# Editing a nanobody against a molybdopterin synthase sulfur carrier subunit

The target, the molybdopterin synthase sulfur carrier subunit from a Planctomycetota bacterium: MTQDKTLKIRVLFFALAHELAGENSIEIEMAAAATAADAEEELKRRYDWLGTTLSSYRIAVDEEFAGGDTPLRDGSEVAIIPPVSGG

The starting nanobody: QVQLVESGGGLVQPRGSLRLSCAASGFISNILFISWYRQAPGKEREMVSTIFRKRESPNYSDSVKGRFTISRDNAKNTVYLHMNSLKPEDTAVYYCNAILFGESPWGQGTQVTVSS

The site combines a hydrophobic surface, including target F14, F65, I81 and V84, with an acidic turn at target E63 and E64. The nanobody's CDR2 loop meets the turn, CDR3 lies against target F14 and A15, and CDR1 reaches between them. Numbering is sequential along each chain and follows no antibody scheme.

All structures and outcomes here are computed, and none has been checked by experiment. Each step edits the template, meaning the best nanobody so far, and is compared with it.

Step 1. What happens with F to P at position 33 and F to Y at position 52? F33 in CDR1 rests on target F65 and I81, while F52 in CDR2 covers target A60, E63, E64 and F65. Prediction: the variant underperforms badly in silico, and no reliable pose emerges. Proline may distort the loop, or the tyrosine hydroxyl may not fit, but the two effects cannot be separated.

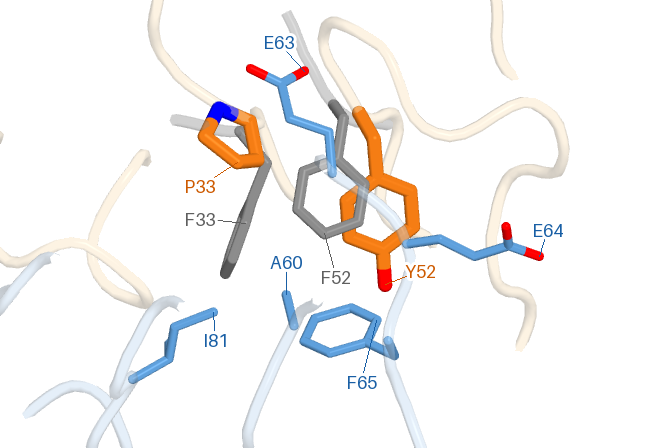
F to P at position 33 and F to Y at position 52, laid onto the template's pose, with old side chains gray, new ones orange and target A60, E63, E64, F65 and I81 blue. These views use one predicted model apiece and draw its polar contacts as dashes; a bond that most other predictions lack is treated as absent in the text.

Step 2. How about L to F at position 100 with S to K at position 104? In CDR3, L100 grazes target F14 and A15, and S104 grazes target A15 and V84. Prediction: the computed effect is negative. F100 makes a backbone hydrogen bond to target A15, but binder F101 loses its own, and K104 finds no steady partner. Binder S57 also loses its bond to target E63. Extra packing elsewhere in CDR3 apparently fails to compensate.

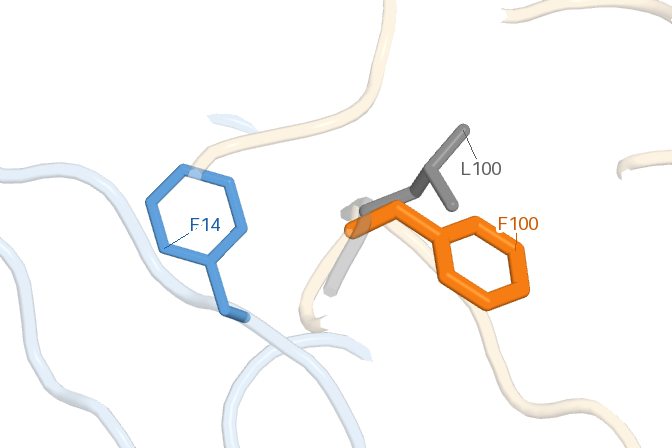
L to F at position 100, with target F14.

Step 3. What does F to L at position 52 do? The ring of F52 lies against target A60 and E63 through F65. Prediction: modelled affinity falls steeply. The nanobody no longer has a convincing placement. Leucine is hydrophobic too, so the broad, flat shape of the ring is probably what suits this surface.

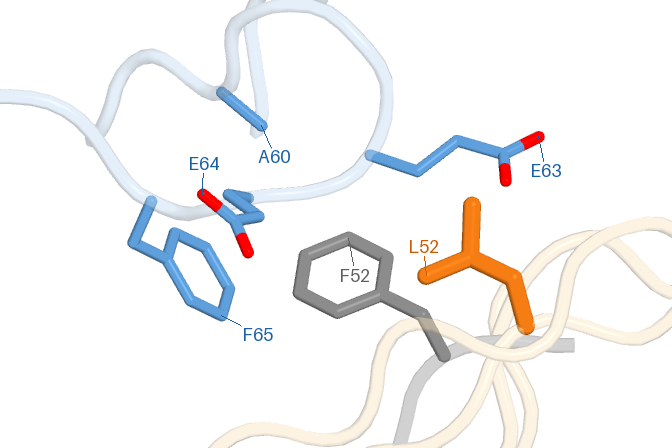
F to L at position 52, with target A60, E63, E64 and F65.

Step 4. And L to V at position 32? This CDR1 leucine touches target F14, E63 and I81. Prediction: the computed effect is strongly negative, leaving the pose uncertain. Valine is shorter and branches next to the backbone, so it may be unable to span those residues.

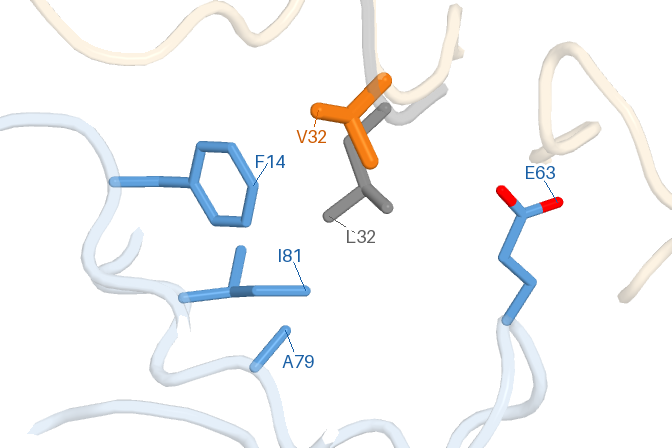
L to V at position 32, with target F14, E63, A79 and I81.

Step 5. What follows from F to Y at position 33 and L to Y at position 100? F33 sits on target F65 and I81, and L100 brushes target F14 and A15. Prediction: the pair underperforms in silico. Y33 keeps both partners and Y100 gains a backbone hydrogen bond to target A15, while binder N59 leaves target F65. A hydroxyl on a hydrophobic patch could be costly, though either edit may be responsible.

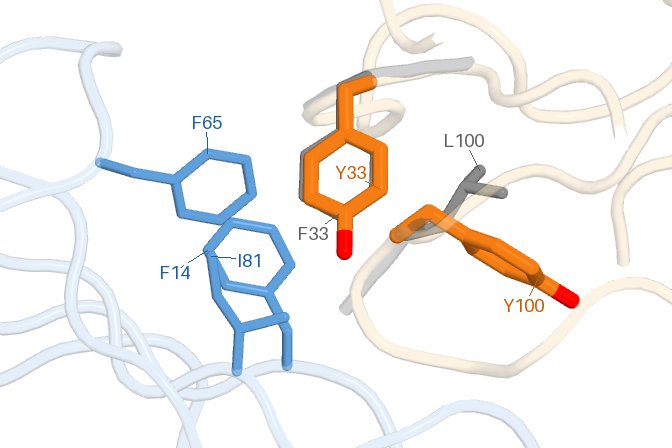
F to Y at position 33 and L to Y at position 100, with target F14, F65 and I81.

Step 6. How does S to G at position 104 fare? The serine has only faint contact with target A15 and V84. Prediction: modelled affinity falls. Glycine makes no lasting contact, but so small a loss explains little. Added loop flexibility is one possible cause.

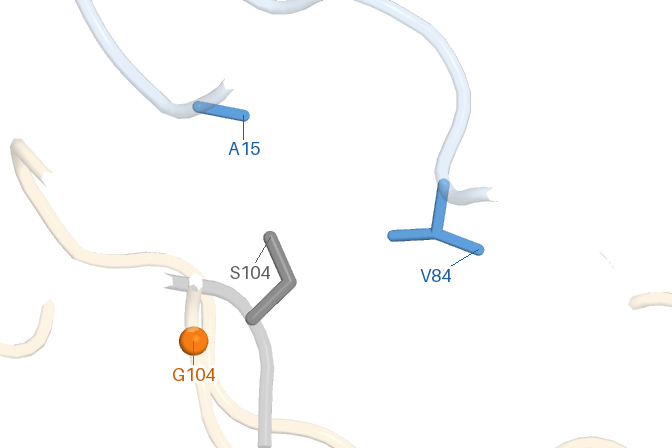
S to G at position 104, with target A15 and V84.

Step 7. What about F to V at position 52? F52 contacts the acidic turn along with target A60 and F65. Prediction: this variant underperforms by a wide margin in silico. As with leucine, there is no dependable pose, which again suggests that a smaller aliphatic group cannot replace the ring.

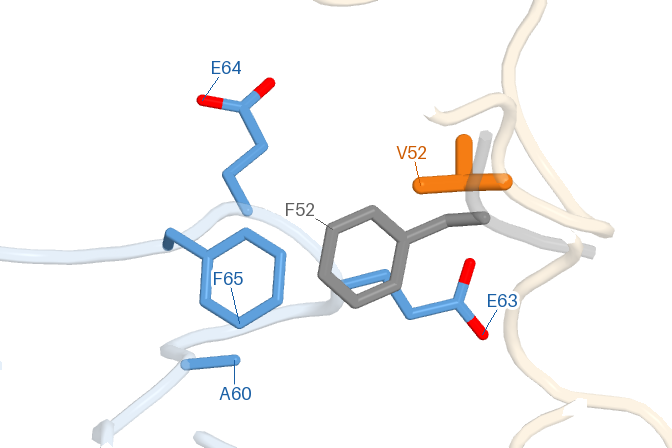
F to V at position 52, with target A60, E63, E64 and F65.

Step 8. What comes of N to L at position 97? This asparagine, at the base of CDR3, leans on target V84. Prediction: the computed effect is negative. Leucine touches the same valine and might seem its more natural partner, so the contacts leave the result unexplained.

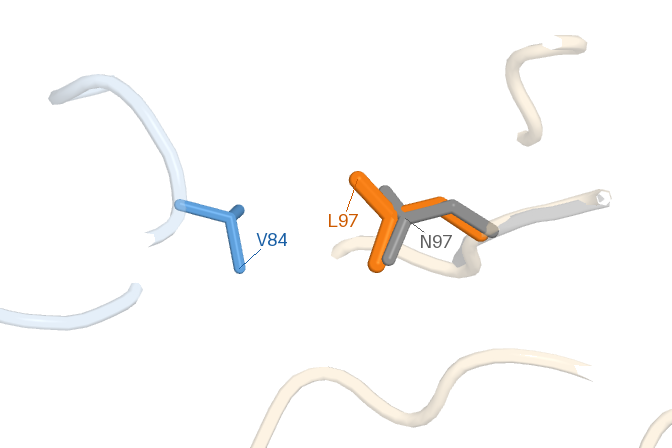
N to L at position 97, with target V84.

Step 9. What happens with K to R at position 54 and I to L at position 99? K54 in CDR2 lies against target E63 and bonds to it through the backbone, while I99 in CDR3 touches target F14 and V84. Prediction: modelled affinity rises, and both edits enter the template. R54 adds salt bridges to target E63 and E77. L99 trades target V84 for I81, and binder Y37 also leaves that valine. Arginine's broad charged tip plausibly helps by engaging both glutamates, although neither edit is tested alone.

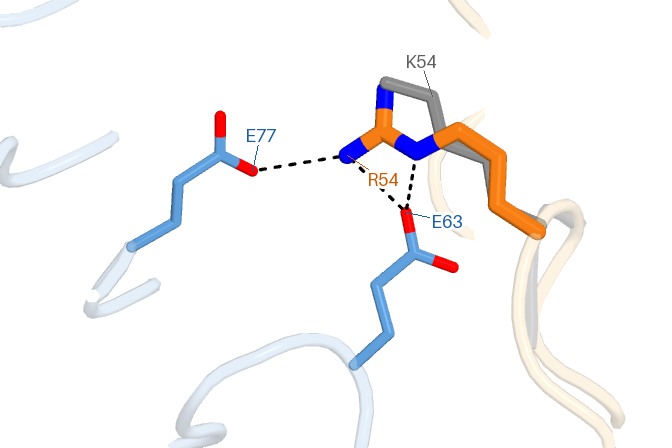
K to R at position 54, with target E63 and E77.

Step 10. How about R to K at position 53 with F to L at position 101? R53 in CDR2 only skims target E63. F101 in CDR3 contacts target L12, F14, H18 and N24, with a backbone hydrogen bond to A15. Prediction: the computed effect is large and negative. K53 remains marginal, and L101 keeps only target L12 and F14. Binder R54 loses its bridge to target E77, and binder R55 its backbone bond to target E63. The missing ring is a likely cause, but the CDR2 edit may contribute.

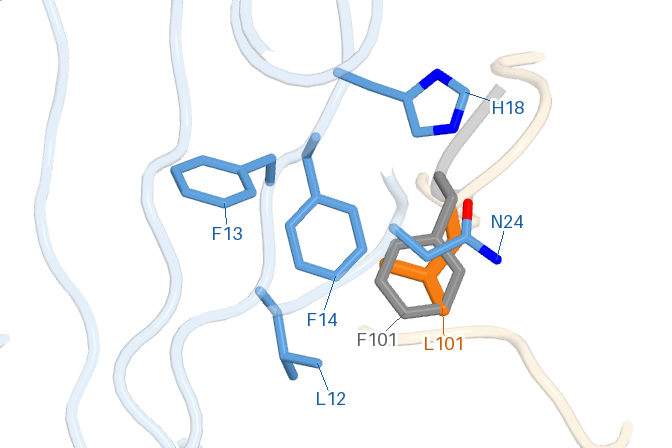
F to L at position 101, with target L12, F13, F14, H18 and N24.

Step 11. What do R to K at position 55 and E to G at position 103 bring? R55 in CDR2 now hydrogen bonds to target D62 and E63 and forms a salt bridge with E64. E103 in CDR3 has no stable partner. Prediction: the pair outperforms the template in silico and is carried forward. K55 gives up only target D62, and G103 grazes target A15. Binder L100 gains a backbone bond to that alanine, and binder Y37 returns to target V84. Glycine may let CDR3 settle closer, though the credit cannot be divided.

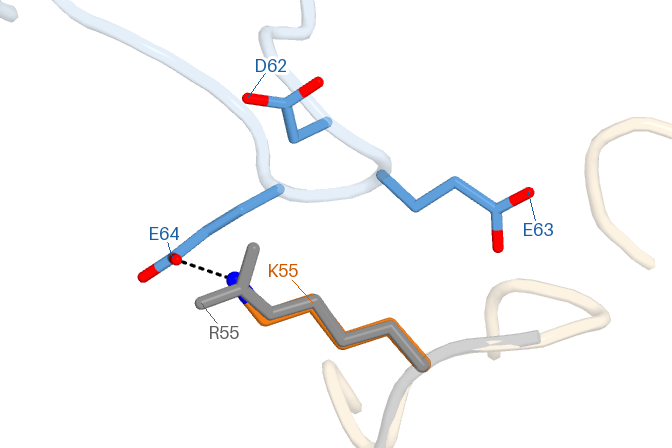
R to K at position 55, with target D62, E63 and E64.

Step 12. What about S to V at position 57 and L to T at position 99? S57 in CDR2 hydrogen bonds to the backbone of target E63, and L99 rests on target F14 and I81. Prediction: modelled affinity falls sharply. V57 touches target E64 but has no hydroxyl for the bond, and T99 loses target I81. Both losses probably matter, despite a new bond from binder K55 to target D62.

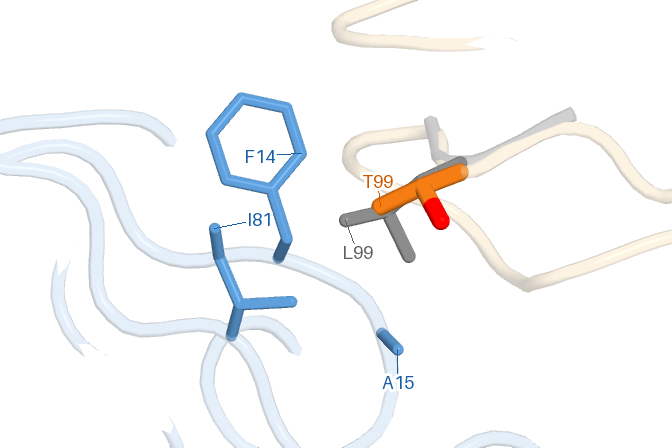
L to T at position 99, with target F14, A15 and I81.

Step 13. How does L to T at position 100 fare? L100 meets target A15 through a hydrogen bond between backbones. Prediction: the computed effect is positive, and T100 joins the template. The bond is unchanged, so the contacts offer no explanation. Threonine may favor the extended backbone shape that such pairing needs, or tolerate solvent better.

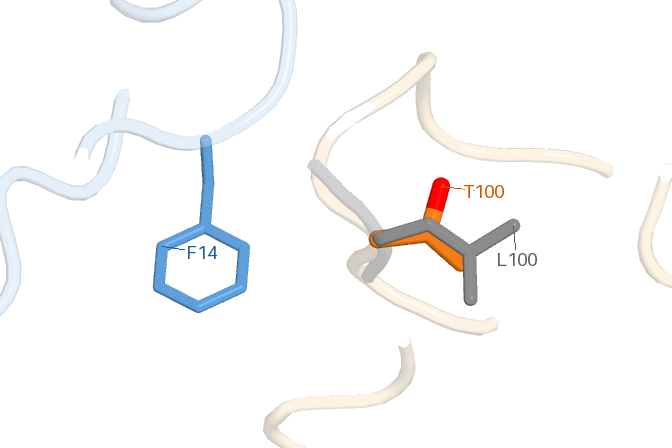
L to T at position 100, with target F14.

Step 14. What follows from R to F at position 53 and L to I at position 99? R53 hardly reaches target E63, while L99 contacts target F14 and I81. Prediction: modelled affinity holds about level, and the template stays. Both new residues keep those contacts, with some reshuffling elsewhere. Position 53 seems permissive, and either isomer appears to serve at 99.

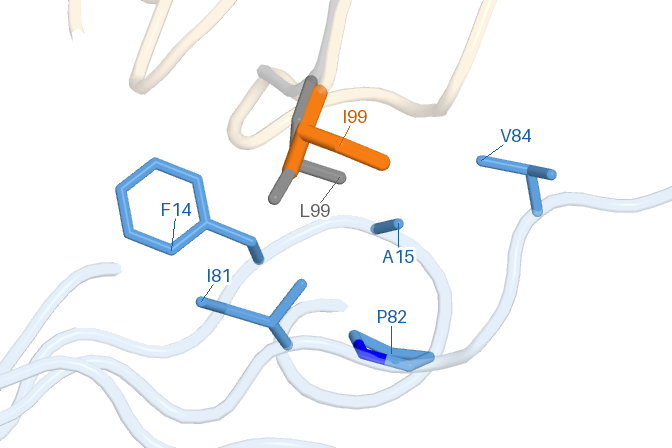
L to I at position 99, with target F14, A15, I81, P82 and V84.

Step 15. And L to M at position 32 with F to T at position 52? L32 touches target F14, E63 and I81, and F52 spans target A60 and E63 through F65. Prediction: the variant underperforms heavily in silico. M32 swaps target I81 for A79, and T52 retains only target E63. Binder S57 and N59 lose their contacts, though binder R53 gains a salt bridge to target E63. Steps 3 and 7 point to the lost ring as the likelier cause.

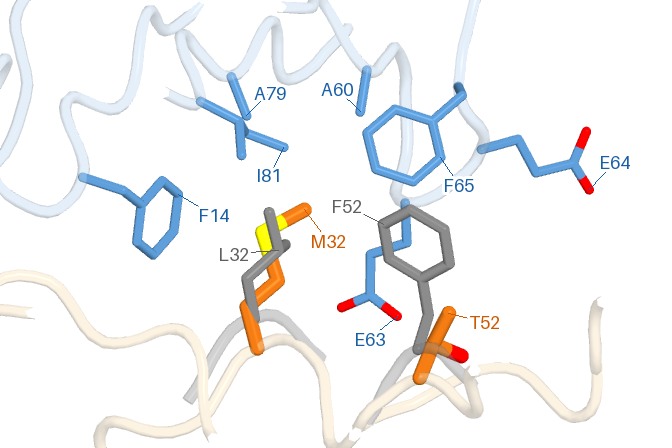
L to M at position 32 and F to T at position 52, with target F14, A60, E63, E64, F65, A79 and I81.

Step 16. What comes of N to I at position 59 and L to W at position 99? N59 in CDR2 lies on target F65, and L99 on target F14 and I81. Prediction: modelled affinity falls a long way, with no trustworthy pose. Tryptophan may be too bulky here, but the isoleucine could also be at fault.

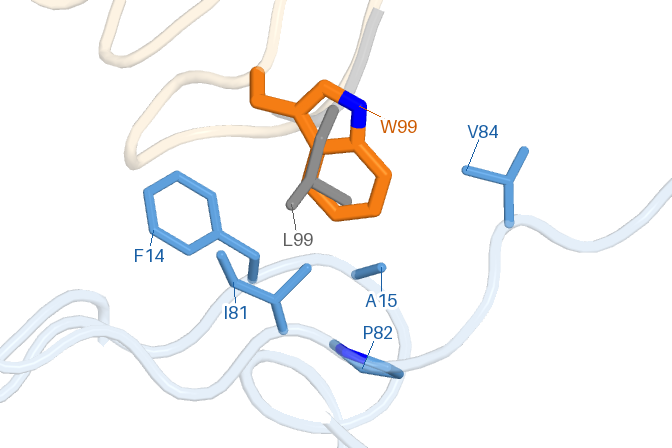
L to W at position 99, with target F14, A15, I81, P82 and V84.

Step 17. What does L to Y at position 32 do? The leucine sits among target F14, E63 and I81. Prediction: the computed effect is roughly neutral, so the template keeps L32. Tyrosine holds target F14 and E63 and reaches A79 in place of I81. Set beside valine, this suggests that the position accepts extra length more readily than shortening.

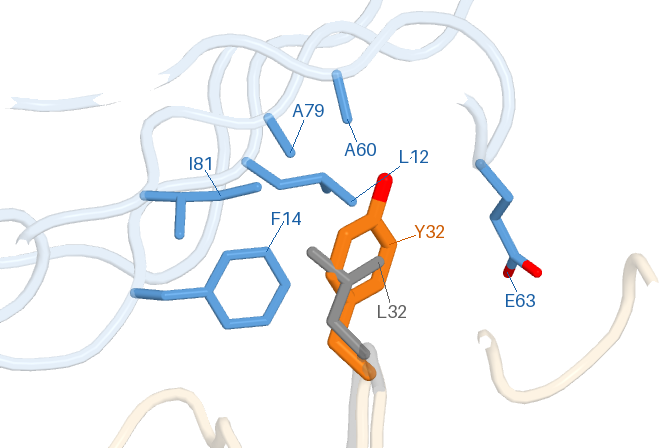
L to Y at position 32, with target L12, F14, A60, E63, A79 and I81.

Step 18. How about L to G at position 99 with G to R at position 103? L99 presses on target F14 and I81, while G103 brushes target A15. Prediction: the pair underperforms severely in silico. R103 forms a salt bridge with target E19, but G99 scarcely reaches target F14, and binder L32, F33 and F52 each lose a partner. Removing the leucine probably leaves a gap that the new charge pair cannot offset, and losing glycine at 103 may add strain.

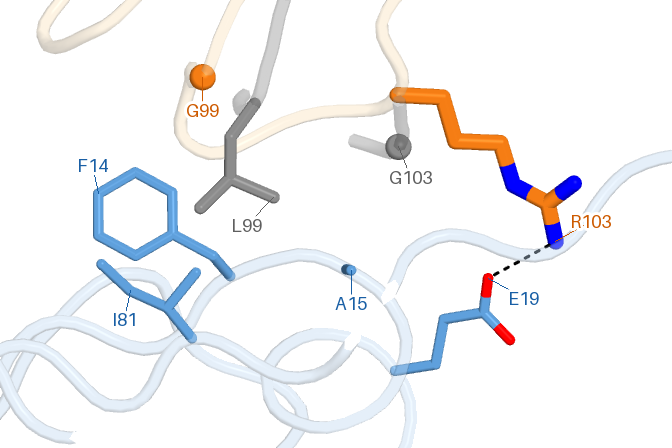
L to G at position 99 and G to R at position 103, with target F14, A15, E19 and I81.

The best design is the template from step 13: QVQLVESGGGLVQPRGSLRLSCAASGFISNILFISWYRQAPGKEREMVSTIFRRKESPNYSDSVKGRFTISRDNAKNTVYLHMNSLKPEDTAVYYCNALTFGGSPWGQGTQVTVSS

It carries R54, K55, L99, T100 and G103, far outperforms the starting nanobody in silico, and has a confidently predicted interface.

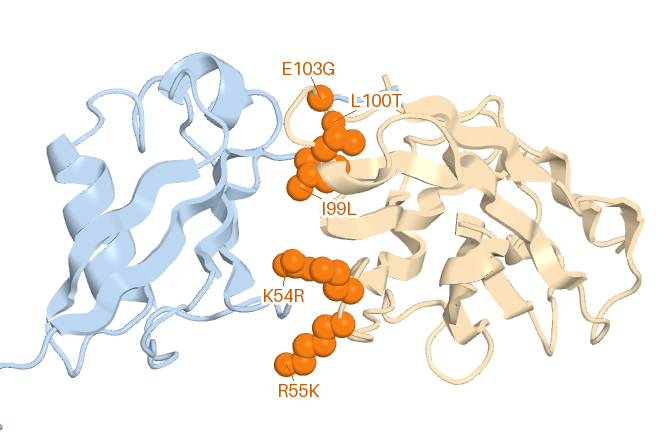
The final complex, with the target pale blue, the binder pale orange and the side chains that differ from the start as orange spheres.

Against this target, the predictions favor a closely fitted hydrophobic center. Binder position 52 prefers phenylalanine against target A60 and E63 through F65, and binder F33 covers target F65 and I81. Around target F14, the binder does best with leucine or tyrosine at 32, leucine or isoleucine at 99, and phenylalanine at 101. The evidence for 33, 99 and 101 comes only from paired edits.

Beside that center, the predictions favor positive charge and backbone pairing. Binder R54 bridges target E63 and E77, binder K55 meets target E64, and the hydroxyl of binder S57 bonds to the turn's backbone. In CDR3, T100 and F101 pair with the backbone of target A15, with glycine nearby at binder position 103.

The clearest things to avoid are smaller, nonaromatic residues at 52 and valine at 32, followed by leucine at 97 and glycine at 104. Paired edits also argue against tiny, polar or very bulky residues at 99, and against giving up central packing for an outlying salt bridge.